# Fitting an antibody to a glutaredoxin-like protein

The target is a glutaredoxin-like protein, or possibly one domain of it: MSNHVTLYTTTWCPFCQRLTKALDRTNTPYTNIDVEQDLDAAAWVESVNDGNRVVPTVKYSDGTHATNPPASEVRRKLEELSS

The starting antibody Fv, with its heavy (H:) and light (L:) chains each numbered sequentially and prefixes reserved for antibody residues: VH: QVQLQQSGAELVKPGASVKLSCKASGYTFTNLVMYWVKQRPGQGLEWIGEIFPGNDETNFNEKFKSKATLTVDKSSSTAYMQLSSLTSEDSAVYYCTRFAYLWYWGQGTLVTVSA VL: DIQMTQSPASLSVSVGETVTITCRASENVGAYFAWYQQKQGKSPQLLVYAASRLLDGVPSRFSGSGSGTQYSLKINSLQSEDFGSYYCQHNYGYQMTFGGGTKLEIK

Here is the predicted structure of the unmutated complex.
């Protein structure tokens, strides 16, 4: 199955850790991009957060995004996109 | 610009309660966890707890669970910490701080508990 | 809970000397680790994030190193403005813990 969920993260962000652990616990599929290793990803994150690099930021396959969403919101959105 | 503006110094009596505020600007308040930290005069920093304004979820240092209550007002982008049953041990500077990519700190609020 | 043991608690040194401050975490905190400087009467100021990354504007004489459970802050060729207190901090998981602090004083 293709991933509908892309997480933009860093390796030192506790909220990134909390989100990925919660999604892993429920076997929720996602792609992870480390914004420190991908300048285009970092620029996109800033563009959707008023110029601020805020992580985690989530991009969905329908082109929408969410900033620091709870895992339950990510799961609900994935369910919508998979139907 | 990110700013965390904390309320002014408090002089309070033992046994009373006090409510401290931290007004956030320069970012979307509901997107980021707000942390509270205590520093007694001449001493180190102690984490009190945290609150996520997006859903009001809190996590506490066990030492402070019965001492501190954390709340937010989303409409004013303000976080609050209420300290109850004050003693001289609660005399300290209290900071709010938040993390997004980097840590940013408020200027601190001095609380003095004196009979 | 993850404990943070910072040493030394205080250090009396001269300008131009090299200083190393250490922190031990009781569990692996990875890169969820930072160093702060606090000058008297001021809020803590971030120096190092992600264990080893220097915040823009912090002088290159500061460096952070370590991973897992052992972390160090090194100050080469100490300057008069470097005196003050230093704290390590982790924010692994749902906790935030500071080391006990290191007071750096002029000899």
């Amino acid at each position: 199955m293709s991933n509908h969920v892309t997480l933009y993260t860093t390796t030192w962000c506790p909220f990134c850790q909390r989100l990925t652990k919660a999604l892993d616990r429920t076997n929720t599929p996602y792609t992870n991009i480390d914004v420190e290793q991908d300048l285009d990803a970092a620029a996109w994150v800033e563009s959707v957060n008023d110029g601020n690099r805020v992580v985690p930021t989530v991009k969905y396959s329908d082109g929408t995004h969410a900033t620091n969403p709870p895992a339950s919101e990510v799961r609900r959105k994935l369910e919508e996109l998979s139907s | 610009q990110v700013q965390l503006q904390q309320s002014g110094a408090e002089l309070v009596k033992p046994g009373a309660s006090v409510k401290l505020s931290c007004k956030a600007s320069g970012y979307t308040f509901t997107n980021l966890v707000m942390y509270w930290v205590k520093q007694r005069p001449g001493q180190g920093l102690e984490w009190i707890g945290e609150i996520f304004p997006g859903n009001d979820e809190t996590n506490f240092n066990e030492k402070f669970k019965s001492k501190a209550t954390l709340t937010v007002d989303k409409s004013s982008s303000t976080a609050y910490m209420q300290l109850s049953s004050l003693t001289s041990e609660d005399s300290a500077v209290y900071y709010c701080t938040r993390f997004a990519y980097l840590w940013y700190w408020g200027q601190g609020t001095l609380v003095t508990v004196s009979a | 809970d993850i404990q943070m043991t910072q040493s030394p608690a205080s250090l009396s040194v001269s300008v131009g000397e090299t200083v190393t401050i250490t922190c031990r975490a009781s569990e692996n905190v990875g890169a969820y680790f930072a160093w702060y400087q606090q000058k008297q009467g001021k809020s803590p100021q971030l120096l190092v994030y992600a264990a080893s990354r220097l915040l823009d504007g912090v002088p290159s004489r500061f460096s952070g190193s370590g991973s897992g459970t052992q972390y160090s802050l090194k100050i080469n060729s100490l300057q008069s403005e470097d005196f003050g207190s230093y704290y390590c901090q982790h924010n692994y998981g749902y906790q935030m813990t500071f080391g006990g602090g290191t007071k750096l004083e002029i000899k």

Every structure and outcome here comes from computation, and none from a binding experiment.

1. What happens when H:L32Y and H:Y101S are made together? The pair is predicted to diminish binding severely. In the starting design, H:Tyr101 in CDR-H3 rests against the target's Thr10, Trp12 and Arg53, hydrogen-bonding to Trp12 through its backbone and to Glu36 and Arg53 through its side chain. H:Leu32 in CDR-H1 only grazes Val54 and Asn68. The variant cannot be placed reliably on the target, so its new contacts are unknown. Serine is far too short to stand in for a tyrosine ring, which makes it the likelier cause, though the added bulk at H:32 may contribute.

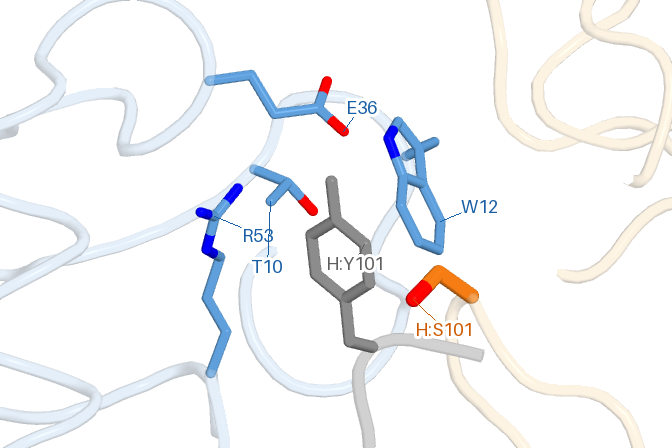
The H:Y101S site beside Thr10, Trp12, Glu36 and Arg53, with the old side chain in gray, the new one in orange and target residues in blue. Dashes in these pictures mark polar contacts in a single prediction; the description keeps to bonds found in a majority of the models.

2. How does the starting design respond to H:G26L with L:N91Y? The predicted effect is strongly negative. H:Gly26 in CDR-H1 lies just within reach of the target's Asn52, while L:Asn91 in CDR-L3 sits against Pro14. Both mutations put a much larger side chain in place of a small residue, and no dependable binding arrangement emerges. Tyrosine may crowd Pro14, or the heavy-chain loop may need glycine's flexibility.

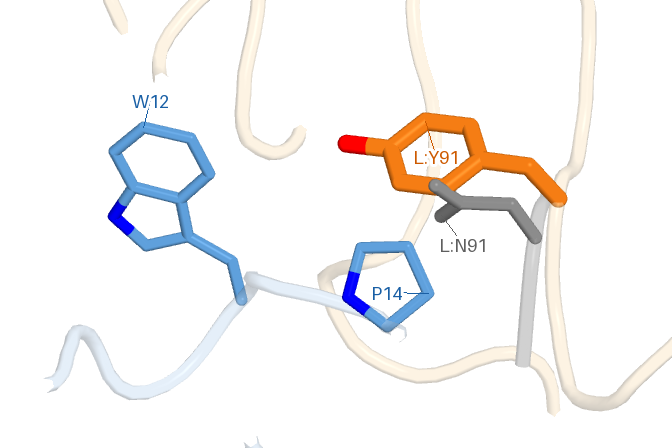
The L:N91Y site with the target's Trp12 and Pro14.

3. What about combining H:F52Y, H:Y101G and L:Y32F? The modelled interface deteriorates sharply, leaving the antibody's position uncertain. Two of these mutations merely add or remove a hydroxyl: one at H:Phe52 in CDR-H2, which brushes Asn68, and one at L:Tyr32 in CDR-L1, which covers Thr11 through Pro14 as well as Gln17. Glycine at H:101 removes an entire, heavily engaged side chain, so it is the natural suspect.

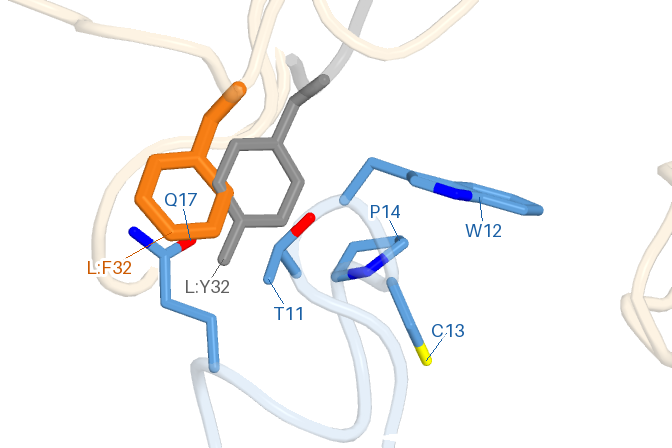
The L:Y32F site with the target's Thr11, Trp12, Cys13, Pro14 and Gln17.

4. Where do L:Y32W and L:Y94Q lead? Together they are predicted to be harmful. L:Trp32 covers the same residues as the tyrosine and adds hydrogen bonding to the backbone of Trp12 and Cys13, while L:Gln94 in CDR-L3 still lies against Arg18. H:Phe52 also settles onto Asn68. However, the hydrogen bonds from H:Tyr35 to Arg18 and from the H:Tyr101 backbone to Trp12 disappear, and L:Arg53 comes away from Trp12. A residue can gain contacts while its neighbours lose theirs, perhaps here because the larger ring shifts the fit.

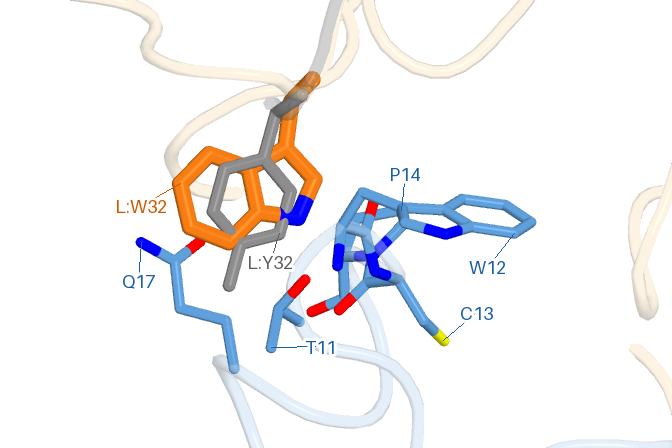
The L:Y32W site with the target's Thr11, Trp12, Cys13, Pro14 and Gln17.

5. What is the effect of L:R53H plus L:N91M? This variant is predicted to diminish binding greatly. L:Arg53 in CDR-L2 leans on Trp12 and forms a salt bridge with Glu36, a role for which the shorter, mostly neutral histidine is poorly equipped. Methionine, meanwhile, puts a longer, nonpolar chain where L:Asn91 meets Pro14. With no trustworthy model of the complex, either explanation remains open.

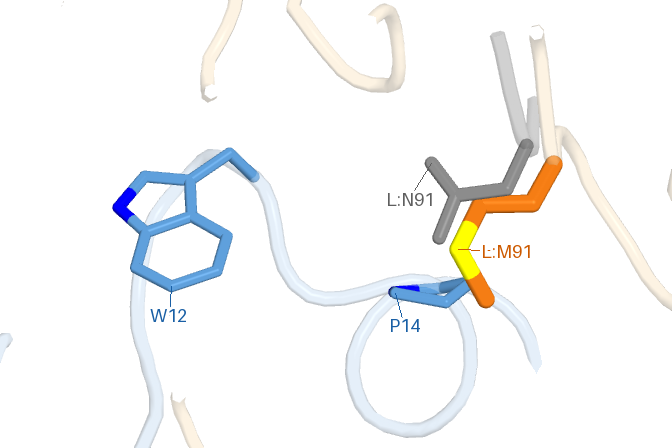
The L:N91M site with the target's Trp12 and Pro14.

6. How do two histidines, H:Y101H and L:Y92H, fare? Their predicted effect is negative. H:His101 still touches Trp12 and Arg53, but it gives up Thr10 and all the hydrogen bonding that tyrosine had. In CDR-L3, L:His92 exchanges packing against Gln17 for a hydrogen bond to it. H:Phe52 and L:Ala31 gain some packing, while L:Tyr32 loses Thr11, L:Arg53 loses Trp12 and H:Tyr35 stops bonding to Arg18. The smaller ring at H:101 seems only a partial substitute.

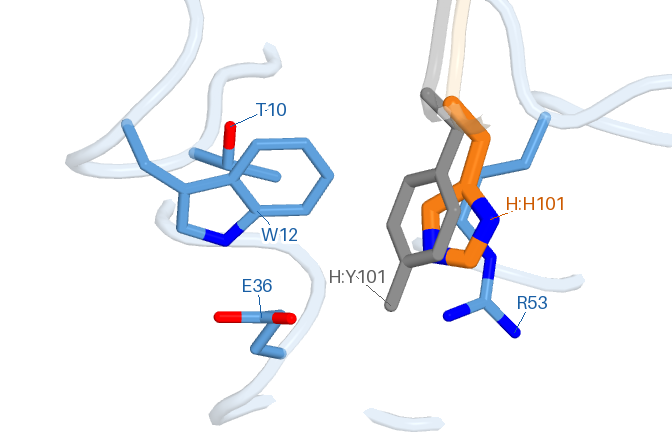
The H:Y101H site with the target's Thr10, Trp12, Glu36 and Arg53.

7. What comes of L:A31M and L:Y94E? The modelled interface deteriorates. L:Met31 in CDR-L1 skims Thr11 and Trp12 just as alanine did. Glutamate might look like a natural partner for Arg18, but L:Glu94 touches it without forming a salt bridge, and Arg18 loses its hydrogen bonds with H:Tyr35 and the L:Gly93 backbone. The H:Tyr35 bond also vanished with glutamine at L:94, hinting that the tyrosine ring helps position Arg18.

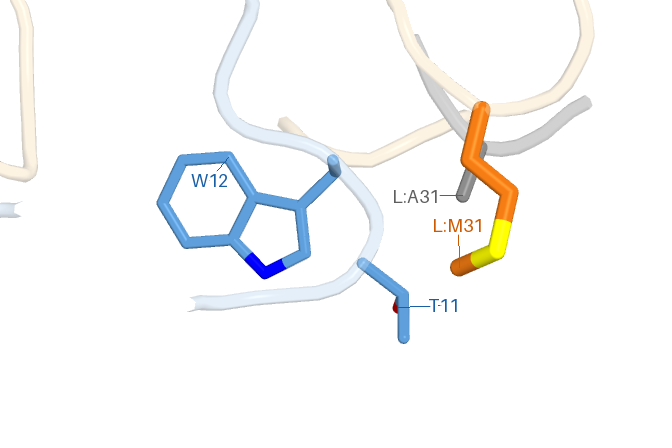
The L:A31M site with the target's Thr11 and Trp12.

8. What do H:F29S and H:N31Y do in CDR-H1? They are predicted to boost binding, and this variant becomes the running best. H:Tyr31 preserves the asparagine's packing against Thr67 and its backbone hydrogen bond to Asn68. Neither phenylalanine nor serine at H:29 has a lasting contact with the target. The gain appears nearby, where H:Tyr27 now rests on Asn52 and Val54. Phenylalanine at H:29 commonly tucks beneath this loop, so removing it may let the loop resettle, although the two mutations cannot be credited separately.

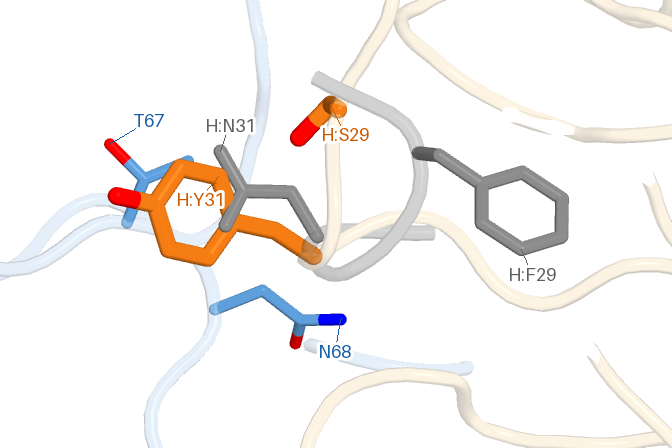
The H:N31Y and H:F29S sites with the target's Thr67 and Asn68.

9. How does the running best take H:F52E and L:G93I? The combination is predicted to be harmful. H:Phe52 now lies against Pro70, and glutamate abandons that contact. L:Ile93 in CDR-L3 gains packing on Gln17 and Lys21 and keeps glycine's backbone hydrogen bond to Gln17, but loses the one to Arg18. A hydrogen bond between L:Tyr92 and Lys21 also goes. A branched side chain may keep this loop from presenting its backbone to the target's helix.

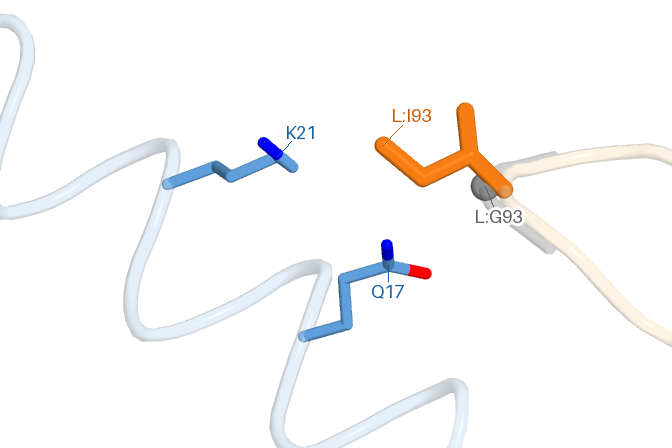
The L:G93I site with the target's Gln17 and Lys21.

10. What follows from H:P53S, H:A100S and L:Y32F? The modelled interface improves, and all three are carried into the running best. H:Ser100 in CDR-H3 keeps alanine's backbone-to-backbone hydrogen bond with Val55 and adds packing on Val54. L:Phe32 lets go of Thr11 but still covers Trp12, Cys13, Pro14 and Gln17. Position H:53 in CDR-H2 makes no stable contact before or after. In CDR-H1, H:Gly26 gains a backbone hydrogen bond to Asn52, and H:Thr28 bonds to Asp50. These gains apparently outweigh the loss of H:Phe99 packing on Phe15 and of the hydrogen bonds from H:Tyr31 to Asn68 and H:Tyr35 to Arg18. L:Y32F was also in variant 3, which suggests that its companions caused that collapse.

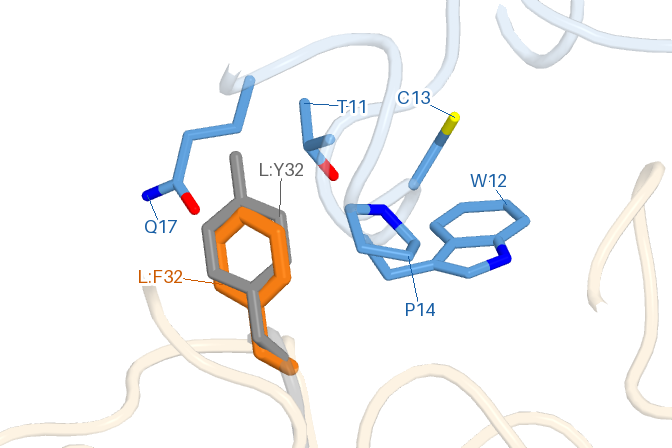
The L:Y32F site with the target's Thr11, Trp12, Cys13, Pro14 and Gln17.

11. What happens with H:F52N and L:N91H? The predicted effect is positive, and both join the running best. The mutated residues' own contacts do not explain it: H:Asn52 gives up phenylalanine's packing on Phe15, Asn68 and Pro70, and L:His91 only brushes Trp12 and Pro14. Elsewhere, H:Ser29 reaches Thr67, and the bonds from H:Tyr31 to Asn68 and H:Tyr35 to Arg18 return, while H:Thr28 loses its backbone bond to Asp50 and H:Tyr101 its bond to Glu36. The antibody may be seating itself better overall. Since glutamate at H:52 belonged to a poorer variant, simply removing the ring is no guarantee.

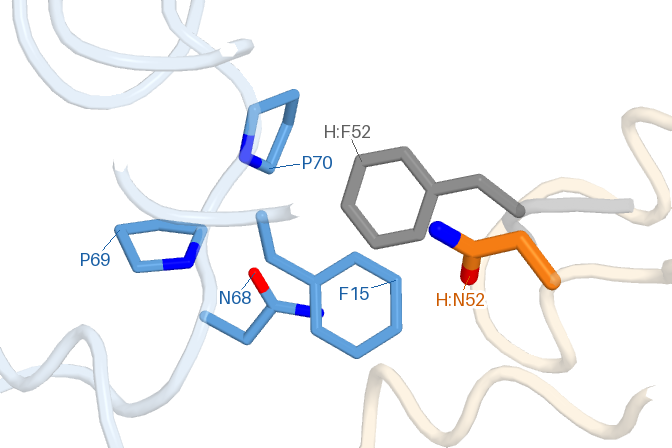
The H:F52N site with the target's Phe15, Asn68, Pro69 and Pro70.

12. How does H:G26R paired with L:Y49F turn out? It is predicted to diminish binding. H:Arg26 makes only a glancing contact with Asn52, where glycine formed a backbone hydrogen bond. The framework residue L:Phe49 lies against Trp12 as tyrosine did, and H:Tyr101 even gains packing and a hydrogen bond with Glu36. The visible loss is at H:26, where leucine also featured in a poorer variant, so this turn may depend on glycine's backbone freedom.

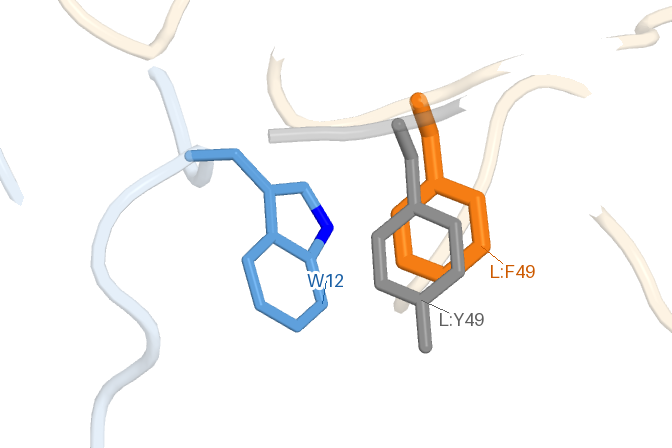
The L:Y49F site with the target's Trp12.

13. What do H:Y101F and L:H91M bring? The modelled interface deteriorates badly. H:Phe101 stays against Thr10, Trp12 and Arg53, but loses tyrosine's contact with Val35 and its backbone hydrogen bond to Trp12. L:Met91 packs against Pro14, while H:Ser29 comes off Thr67. These losses look modest for so large a drop. The hydroxyl may help seat the ring at H:101, but methionine at L:91 was also in variant 5 and is equally suspect.

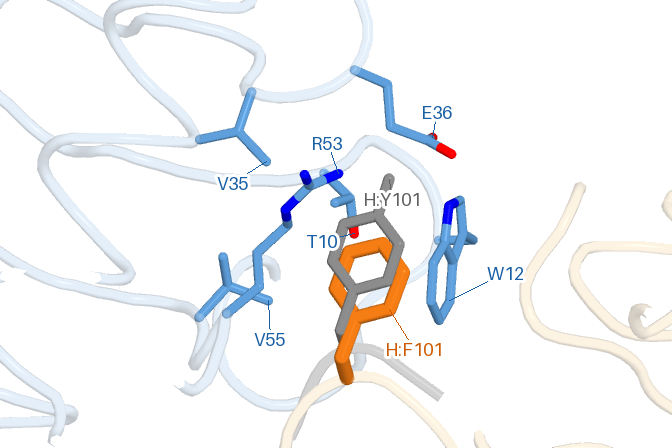
The H:Y101F site with the target's Thr10, Trp12, Val35, Glu36, Arg53 and Val55.

14. And H:Y101R with L:G93P? These are predicted to be very harmful, and the antibody finds no convincing position on the target. Arginine replaces the ring lying among Thr10, Trp12, Val35 and Arg53, and its positive charge could repel Arg53. Proline restricts the backbone and lacks an amide hydrogen, just where L:Gly93 uses its backbone to bond with Gln17 and Arg18. Either could plausibly be enough.

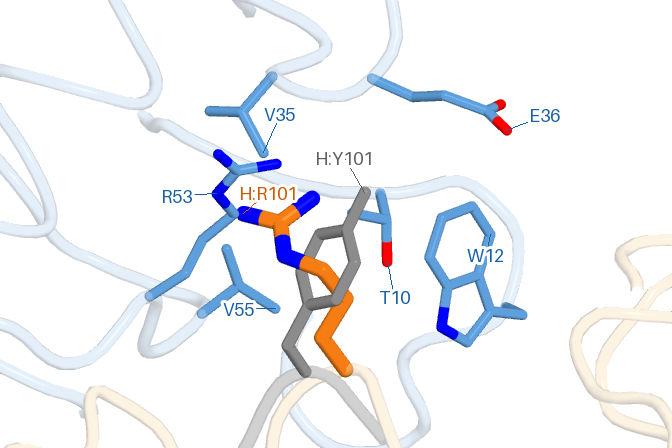
H:Y101R laid onto the earlier design's pose, with the target's Thr10, Trp12, Val35, Glu36, Arg53 and Val55.

15. What is the result of L:F32T and L:G93E? The predicted effect is heavily negative. L:Thr32 reaches only Trp12, giving up the ring's coverage of Cys13, Pro14 and Gln17. L:Glu93 packs against Lys21 and forms a salt bridge with it, keeping the backbone bond to Arg18 but losing the one to Gln17. L:His91 moves onto Pro14, and H:Ser29 leaves Thr67. The new charge pair apparently cannot make up for what is lost at the centre of the interface.

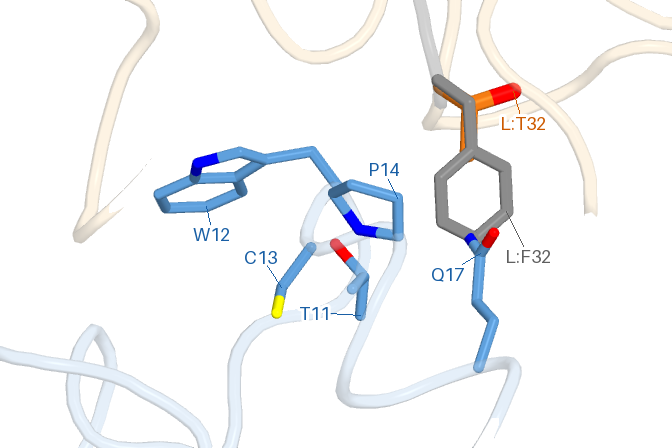
The L:F32T site with the target's Thr11, Trp12, Cys13, Pro14 and Gln17.

The best design overall is variant 11, which carries H:F29S, H:N31Y, H:F52N, H:P53S, H:A100S, L:Y32F and L:N91H. Its interface is modelled with confidence, and it is predicted to bind far better than the starting design.

Its sequence is: VH: QVQLQQSGAELVKPGASVKLSCKASGYTSTYLVMYWVKQRPGQGLEWIGEINSGNDETNFNEKFKSKATLTVDKSSSTAYMQLSSLTSEDSAVYYCTRFSYLWYWGQGTLVTVSA VL: DIQMTQSPASLSVSVGETVTITCRASENVGAFFAWYQQKQGKSPQLLVYAASRLLDGVPSRFSGSGSGTQYSLKINSLQSEDFGSYYCQHHYGYQMTFGGGTKLEIK

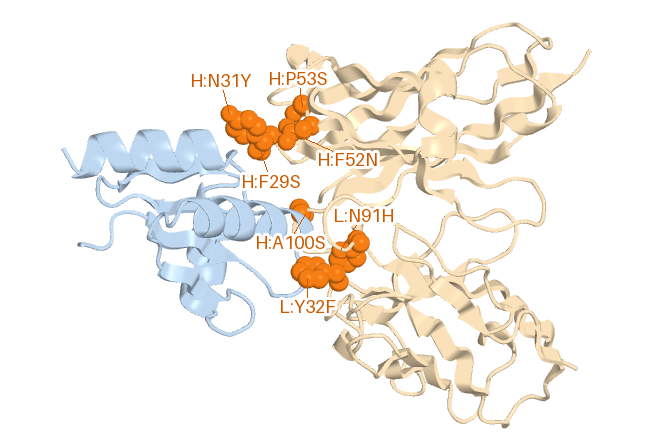
The final complex, with the target in pale blue, the antibody in pale orange and side chains that differ from the start as orange spheres.

So what does this target want from a binder? The predictions favor aromatic rings around its Trp12–Cys13–Pro14–Phe15 stretch, supplied by H:Phe99, H:Tyr101, H:Tyr35, L:Phe32 and L:Tyr49. Every variant that replaced H:Tyr101 scored worse, though each carried other mutations too. At L:32, phenylalanine or tyrosine appears suitable, whereas tryptophan and threonine occur only in poorer variants.

Around this core, the predictions favor salt bridges from H:Glu50 to Arg18 and from L:Arg53 to Glu36, with L:Tyr94 lying against Arg18 and L:Tyr92 against Gln17. They also favor small residues where the backbone does the bonding: L:Gly93 at Gln17 and Arg18, H:Gly26 at Asn52 and H:Ser100 at Val55. CDR-H1 extends the interface, with H:Tyr27 on Val54 and Thr67, H:Ser29 on Thr67, and H:Tyr31 lying along Asn68 to Pro70 and hydrogen-bonding to Glu73.

The predictions argue against shrinking the central rings, replacing those two glycines, putting tyrosine or methionine at L:91, or adding a charge merely because an opposite one is nearby. They favor judging each mutation by the whole interface, since many of the gains and losses appear at residues that were never changed.